The target is phosphomevalonate dehydratase small subunit from Methanococcoides burtonii.

Target sequence: MVTIKIECRTIARGVAEGEVLLSEDALSFLGNVDPKTGVVVDPGHAIYGECIRDKILVFPHGKGSTVGSYVIYQLKKNNVSPAAMINIDSEPIVAVGAIISDIPLVDRLDKDPFTIFKNGDRVKVDSTSGFVELMDR

Starting nanobody binder, numbered sequentially along its chain: QWQLVESGGGLVQAGGSLRLSCTASGFLSNILFTGWYRQTAGNEREWVAFILGGVITDYADSVKGRFTISRDNAKNTVYLQMNSLKPEDTAVYYCAAMSKSHALASWGQGTPVTVSS

Predicted starting complex, target first:
């Protein structure tokens, strides 16, 4: 089977593979996500009720409090963090969280991830090499 | 554009102490994150400690209780106080920082630390 590789910018190095969870809404890690469970607990959020644990989490960017970087760190320590994150264009809060938590993070993909990915797609994020690979669907 | 300069490395006997400094060219109050990393030849950089928002700190297990990270805004400097040093702490120590304005970290050039037995 032919895989599709998309070039991207490296924000936090690493390699991970998992199932895609798409969020068209930006995420405020302080407020939207429960750090103990990895569940999105804000009823108004597009992915309310979903668990981000071990997902390739795709969202446009982070928002909200700078404490959100530490919330991402808590998610990692509780073993409920994403396996990797993909942004349209990363902002400092999520970038710091990813770096301190050793969670691969990429942005500025050469193709729009909201167009090319569907929920449940299996994706490899090779942030160290600067590409994302859509595996067989 | 700010630059990071590490200093304070050197040769020290096991059980001794060193204080490393990471000085930024700009004001540290705009910095969200500062981290210390270390690297031995042929290995990847290893995280040592971070300070987030000037208040929240954490440490790698291998250095907990021996190393302390702190920030002095008046001197534009983040410190790593290293006590009870072991030969295993021998490495080049790097600081990295990220401002509230940019998603990319800035790195210093490193300061060598050698701990002899």
């Amino acid at each position: 089977m032919v895989t599709i590789k998309i070039e991207c910018r490296t924000i936090a190095r690493g390699v991970a593979e998992g199932e895609v969870l798409l969020s068209e809404d930006a995420l405020s890690f302080l407020g939207n996500v429960d750090p103990k469970t990895g569940v999105v607990v804000d009823p108004g959020h597009a992915i309310y009720g979903e668990c981000i644990r071990d997902k390739i989490l795709v969202f446009p960017h982070g928002k909200g409090s700078t404490v959100g970087s530490y919330v991402i760190y808590q998610l990692k320590k509780n073993n409920v963090s994403p396996a990797a994150m993909i942004n349209i264009d990363s902002e400092p809060i999520v970038a710091v969280g990813a770096i301190i938590s050793d969670i691969p993070l990429v942005d500025r993909l050469d193709k729009d991830p909201f167009t090319i990915f569907k929920n449940g797609d299996r994706v490899k994020v090779d942030s160290t090499s600067g590409f994302v690979e859509l595996m067989d669907r | 554009q700010w630059q990071l300069v590490e200093s304070g490395g050197g040769l020290v006997q096991a059980g001794g102490s060193l204080r490393l400094s990471c000085t930024a060219s700009g004001f540290l109050s705009n910095i969200l994150f500062t981290g210390w990393y270390r690297q031995t030849a042929g290995n990847e950089r290893e995280w040592v400690a971070f300070i987030l928002g000037g208040v929240i700190t954490d440490y790698a297990d291998s250095v907990k209780g021996r190393f302390t990270i702190s920030r002095d805004n008046a001197k534009n400097t983040v410190y790593l106080q290293m006590n009870s040093l072991k030969p295993e702490d021998t490495a080049v120590y790097y600081c990295a920082a990220m401002s509230k304005s940019h998603a990319l970290a800035s790195w210093g050039q490193g300061t060598p630390v050698t701990v002899s037995s």

All structures and binding effects here are computed predictions, with nothing measured experimentally.

## Candidate 1: F33N/F50I

These substitutions replace the binder's Phe33 in CDR1 and Phe50 in CDR2, whose contacts are unknown because the starting design cannot be placed reliably. The pair is predicted to diminish binding. Placement remains uncertain, so no contact explains the result, and the starting design remains the parent sequence.

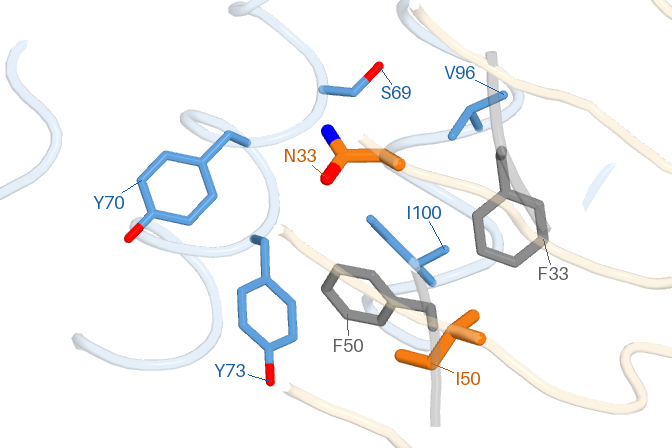
F33N/F50I is shown with target Ser69, Tyr70, Tyr73, Val96 and Ile100, with old side chains gray, new ones orange and target residues blue. In every panel, a dashed line is a polar contact in that particular model; the description keeps to bonds found in a majority of the models.

## Candidate 2: T57I/K100Y/L104R

Binder Thr57 in CDR2 and Lys100 and Leu104 in CDR3 likewise have no assignable contacts. Replacing them is predicted to boost binding, and this becomes the parent sequence. A pose emerges: binder Tyr100 rests against target Thr66, Ile57 makes no consistent contact, and Arg104 lies near the target's similarly charged Arg9. The aromatic contact may help, but its effect is not isolated.

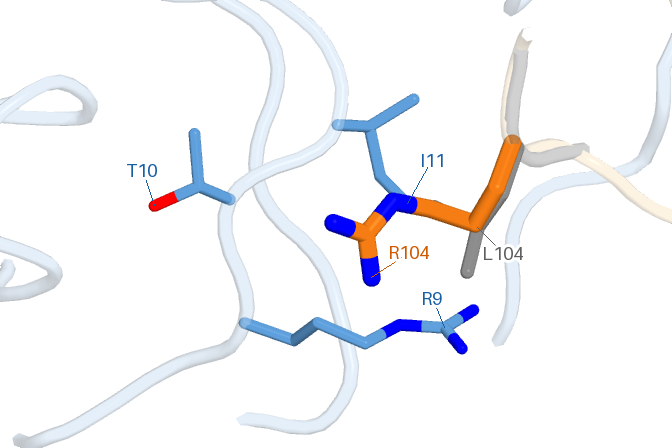
L104R is shown with target Arg9, Thr10 and Ile11.

## Candidate 3: S99Y/Y100H

In CDR3, Ser99 grazes target Pro92 and Tyr100 lies against target Thr66. Predicted binding is essentially unchanged, and the parent sequence stays. Tyr99 still only grazes Pro92, while His100 brushes Thr66 and Pro92. Binder Trp47 gains packing and a backbone hydrogen bond at target Ile100, and binder Phe50 meets target Tyr73, perhaps offsetting the looser Thr66 contact.

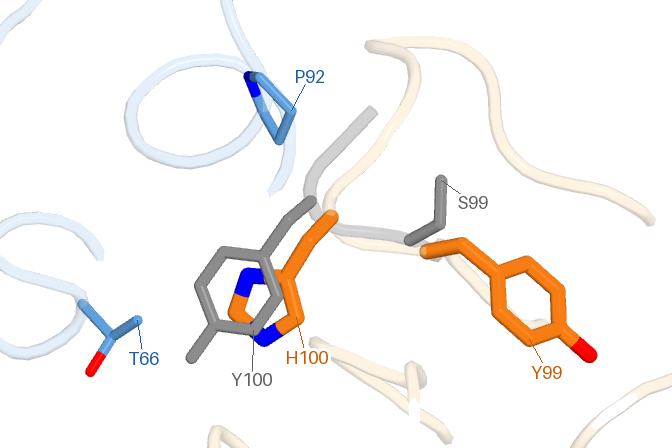
S99Y/Y100H is shown with target Thr66 and Pro92.

## Candidate 4: F50L/M98L

Binder Phe50 contacts target Tyr70 and Ile100, while Met98 in CDR3 covers target Pro92, Ala95 and Val96. The two leucines are predicted to diminish binding and are discarded. The pose becomes uncertain, possibly because leucine cannot replace a broad aromatic ring, although either substitution could be responsible.

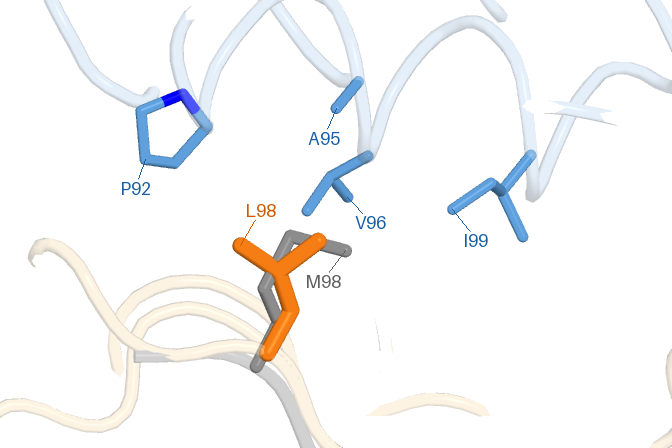
M98L is shown with target Pro92, Ala95, Val96 and Ile99.

## Candidate 5: S101I/A103T

Within CDR3, Ser101 skims target Pro92 and Ala103 sits against target Ser90 and Glu91. The prediction is diminished binding, so neither substitution is kept. No reliable pose remains; the bulkier, beta-branched side chains may distort the loop.

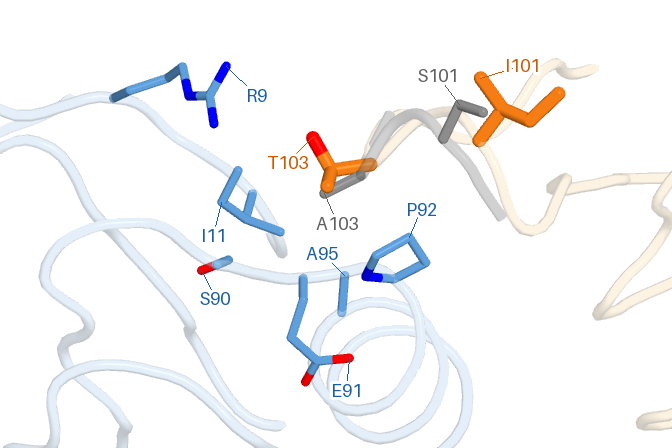
S101I/A103T is shown with target Arg9, Ile11, Ser90, Glu91, Pro92 and Ala95.

## Candidate 6: M98I/A103P

Binder Met98 spans target Pro92, Ala95 and Val96, and binder Ala103 meets target Ser90 and Glu91. This pair is predicted to boost binding and is carried forward. Ile98 contacts only Val96, while Pro103 meets target Ile11 and Ser90. Proline restricts the backbone and may hold CDR3 in a suitable shape.

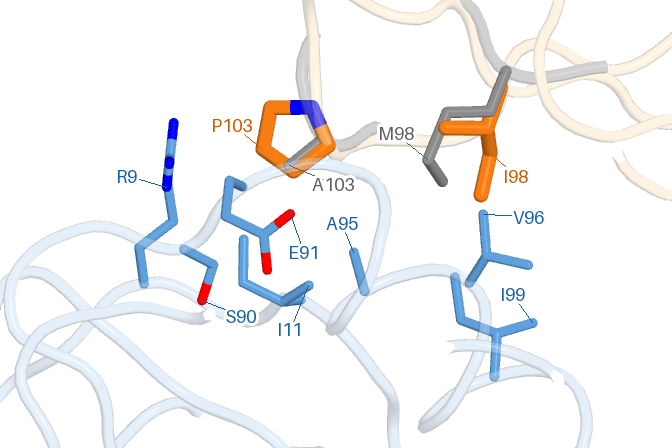
M98I/A103P is shown with target residues including Ile11, Ser90, Glu91 and Val96.

## Candidate 7: L32W/P103S

Leu32 in CDR1 nestles among target Thr66, Pro92, Ile93 and Val96; binder Pro103 touches target Ile11 and Ser90. Because the substitutions are predicted to diminish binding, the parent sequence stands. Trp32 keeps Thr66 and Val96 and hydrogen-bonds to target Ser69, which loses contact with binder Leu52. Ser103 hydrogen-bonds to target Arg9 and meets Ser90 and Glu91. The new bonds apparently do not repay the lost packing or rigidity.

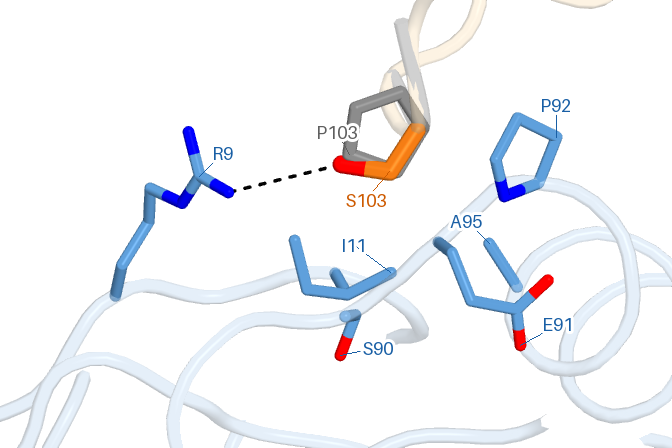
P103S is shown with target residues including Arg9, Ile11, Ser90 and Glu91.

## Candidate 8: F50S/S101Y

Binder Phe50 now lies against target Tyr70, Tyr73 and Ile100, whereas binder Ser101 just reaches target Pro92. The candidate is predicted to diminish binding sharply and is dropped. It cannot be placed reliably, plausibly because small, polar serine leaves the ring's hydrophobic site unfilled, though Tyr101 may contribute.

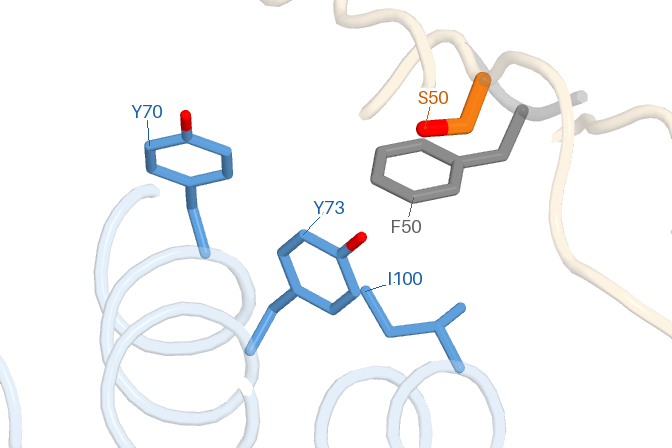
F50S is shown with target Tyr70, Tyr73 and Ile100.

## Candidate 9: I98V/H102D

In CDR3, Ile98 contacts target Val96 and His102 grazes target Pro92. A predicted boost in binding makes this the parent sequence. Val98 and Asp102 preserve those contacts, and binder Arg104 again approaches target Arg9. Aspartate might temper the nearby positive charge, but the contacts offer no clear explanation.

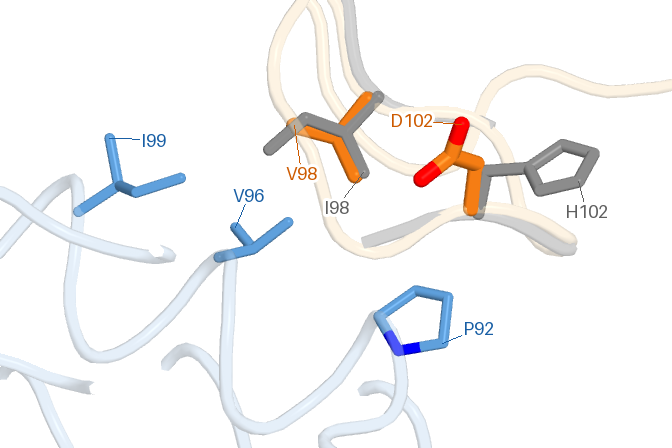
I98V/H102D is shown with target Pro92, Val96 and Ile99.

## Candidate 10: L52Q/I56L/R104E

In CDR2, Leu52 rests on target Ser69 and Tyr70, and Ile56 brushes Tyr70; binder Arg104 neighbors target Arg9. Together the substitutions are predicted to diminish binding, and none is retained.

Gln52 hydrogen-bonds to the target's Thr66 backbone, Leu56 packs against Tyr70 and bonds to it through the backbone, and Glu104 forms a salt bridge with Arg9. Further polar contacts appear, including a salt bridge from binder Asp61 to target Lys77. Losing Leu52's packing may outweigh these gains, since polar groups pay a price for leaving water.

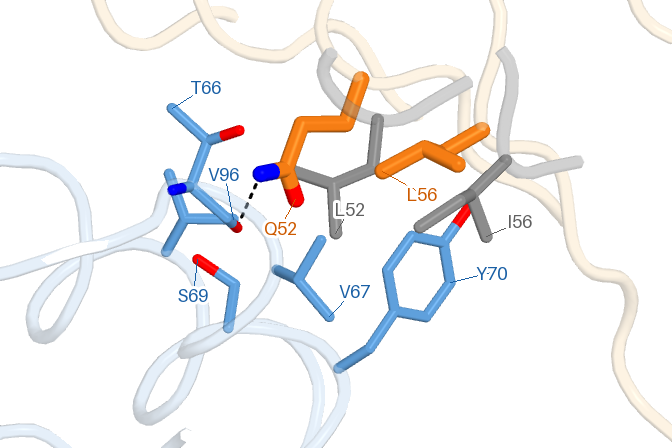
L52Q/I56L is shown with target Thr66, Val67, Ser69, Tyr70 and Val96.

## Candidate 11: L32P/R104L

Binder Leu32 contacts target Thr66, Pro92, Ile93 and Val96, while binder Arg104 sits near target Arg9. Diminished binding is predicted, leaving the parent sequence in place. Leu104 lies against Arg9, but Pro32 only skims Thr66. Binder Phe33 and Tyr37 gain contact with target Ile99, while binder Phe50 loses target Tyr70. Proline may bend CDR1 unfavorably, or Arg104 may matter in ways its contacts do not reveal.

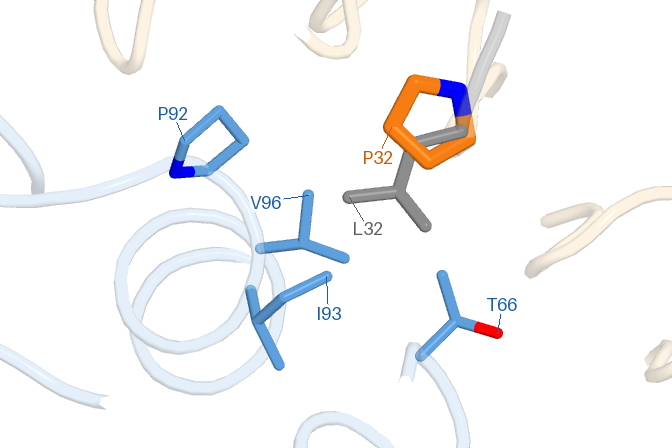
L32P is shown with target Thr66, Pro92, Ile93 and Val96.

## Candidate 12: F33M/A105P

Binder Phe33 covers target Val96 and Ile100, and Ala105 in CDR3 grazes target Ile99. The pair is predicted to boost binding slightly and joins the parent sequence. Met33 keeps both contacts, Pro105 settles against Ile99, and binder Asp58 gains a hydrogen bond to target Tyr73 and a salt bridge with target Lys77. Binder Leu32 and Phe50 lose target Ile93 and Tyr70, respectively, perhaps limiting the gain.

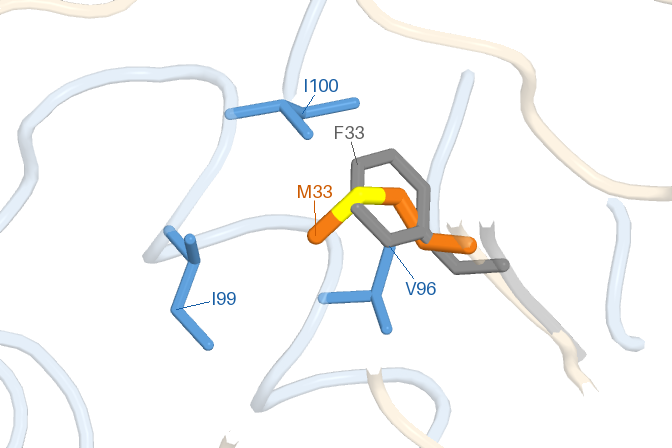
F33M is shown with target Val96, Ile99 and Ile100.

## Candidate 13: L32A/T34V

In CDR1, Leu32 now contacts target Pro92 and Val96, while Thr34 has no lasting target contact. Predicted binding stays about level, so the pair is not adopted. Ala32 only brushes target Thr66 and Val96, and Val34 remains uninvolved. CDR2 gains some contacts and loses others, which may roughly cancel.

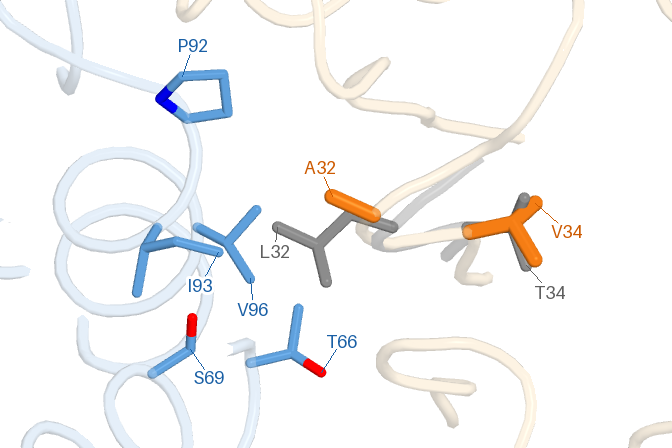
L32A/T34V is shown with target Thr66, Ser69, Pro92, Ile93 and Val96.

## Candidate 14: L32K/P103E/R104D

Binder Leu32 touches target Pro92 and Val96; in CDR3, Pro103 meets target Ile11, Ser90 and Glu91, and Arg104 lies against target Arg9. These substitutions are predicted to diminish binding greatly and are discarded. The pose is no longer dependable. Placing charges against partly nonpolar surfaces while removing proline's constraint is a plausible cause.

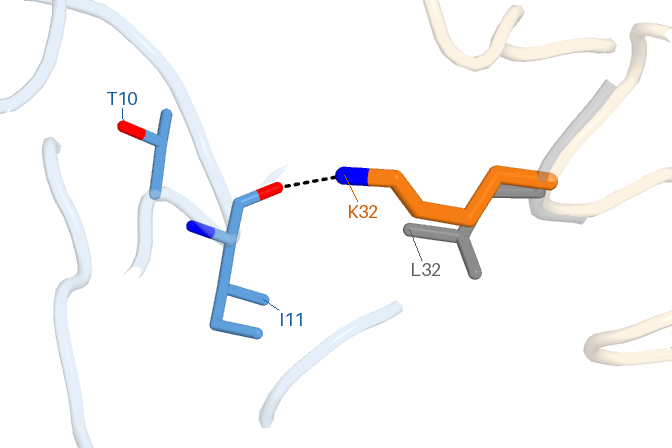
L32K is shown with target Thr10 and Ile11, with the old binder laid onto the new pose.

## Candidate 15: L32A/P105A

Binder Leu32 rests on target Pro92 and Val96, and binder Pro105 on target Ile99. Changing both to alanine is predicted to boost binding, giving a new parent sequence. Both alanines make only glancing contacts, and binder Asp58 loses target Tyr73 and Lys77. However, framework Trp47 now lies against target Ile99 and Ile100 and hydrogen-bonds to the Ile99 backbone, suggesting that trimming lets the framework settle closer. Since L32A/T34V was neutral, restoring Ala105 may matter, alone or with Ala32.

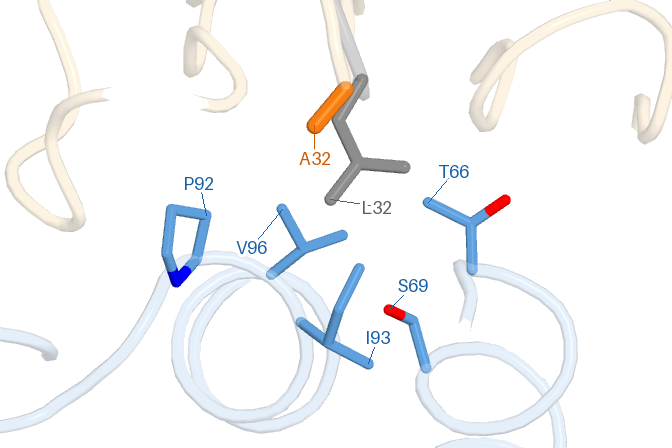
L32A is shown with target Thr66, Ser69, Pro92, Ile93 and Val96.

## Candidate 16: I31L/T34V

Neither Ile31 nor Thr34 in CDR1 consistently touches the target. A slight boost in binding is predicted, and both substitutions are kept. Leu31 and Val34 also lack steady target contacts, so any benefit is presumably indirect.

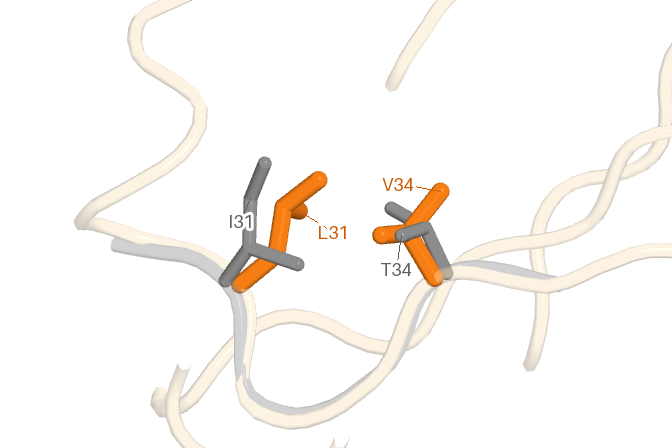
I31L/T34V is shown with no target residue close enough to draw.

## What this target wants

Candidate 16 is the best overall, with predicted binding far better than that of the starting design.

Final sequence: QWQLVESGGGLVQAGGSLRLSCTASGFLSNLAMVGWYRQTAGNEREWVAFILGGVIIDYADSVKGRFTISRDNAKNTVYLQMNSLKPEDTAVYYCAAVSYSDPRASWGQGTPVTVSS

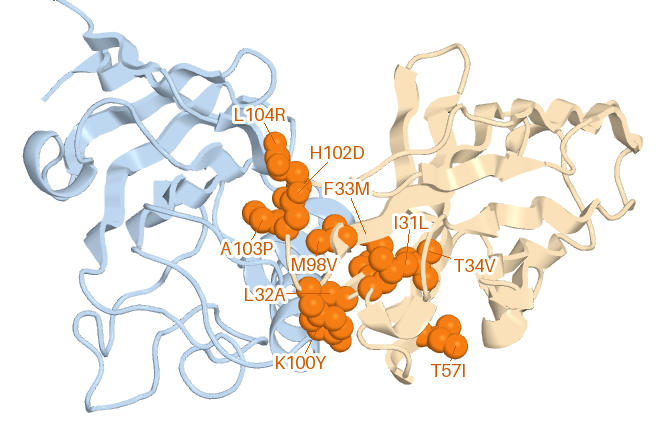
The final complex shows the target in pale blue and the binder in pale orange, with side chains that differ from the start as orange spheres.

The predictions favor hydrophobic coverage of the target's helical surface around Tyr70, Tyr73, Val96, Ile99 and Ile100. In the confidently modelled final interface, the binder supplies aromatic Trp47 and Phe50, supported by nonpolar Met33, Leu52, Ile56 and Val98. Hydrogen bonds link binder Trp47 to the target's Ile99 backbone and binder Asp58 to target Tyr70. Binder Pro103 appears suited to target Ile11, Ser90 and Glu91, and small alanines work together at binder positions 32 and 105.

The predictions disfavor candidates that remove the binder's Phe50 ring, make position 52 or 103 polar, or put tryptophan, proline or lysine at 32. Every candidate replacing binder Arg104 also fares worse, despite its apparent repulsion with target Arg9. These preferences are inferred from combined substitutions, but they suggest preserving the nonpolar fit ahead of adding hydrogen bonds or salt bridges.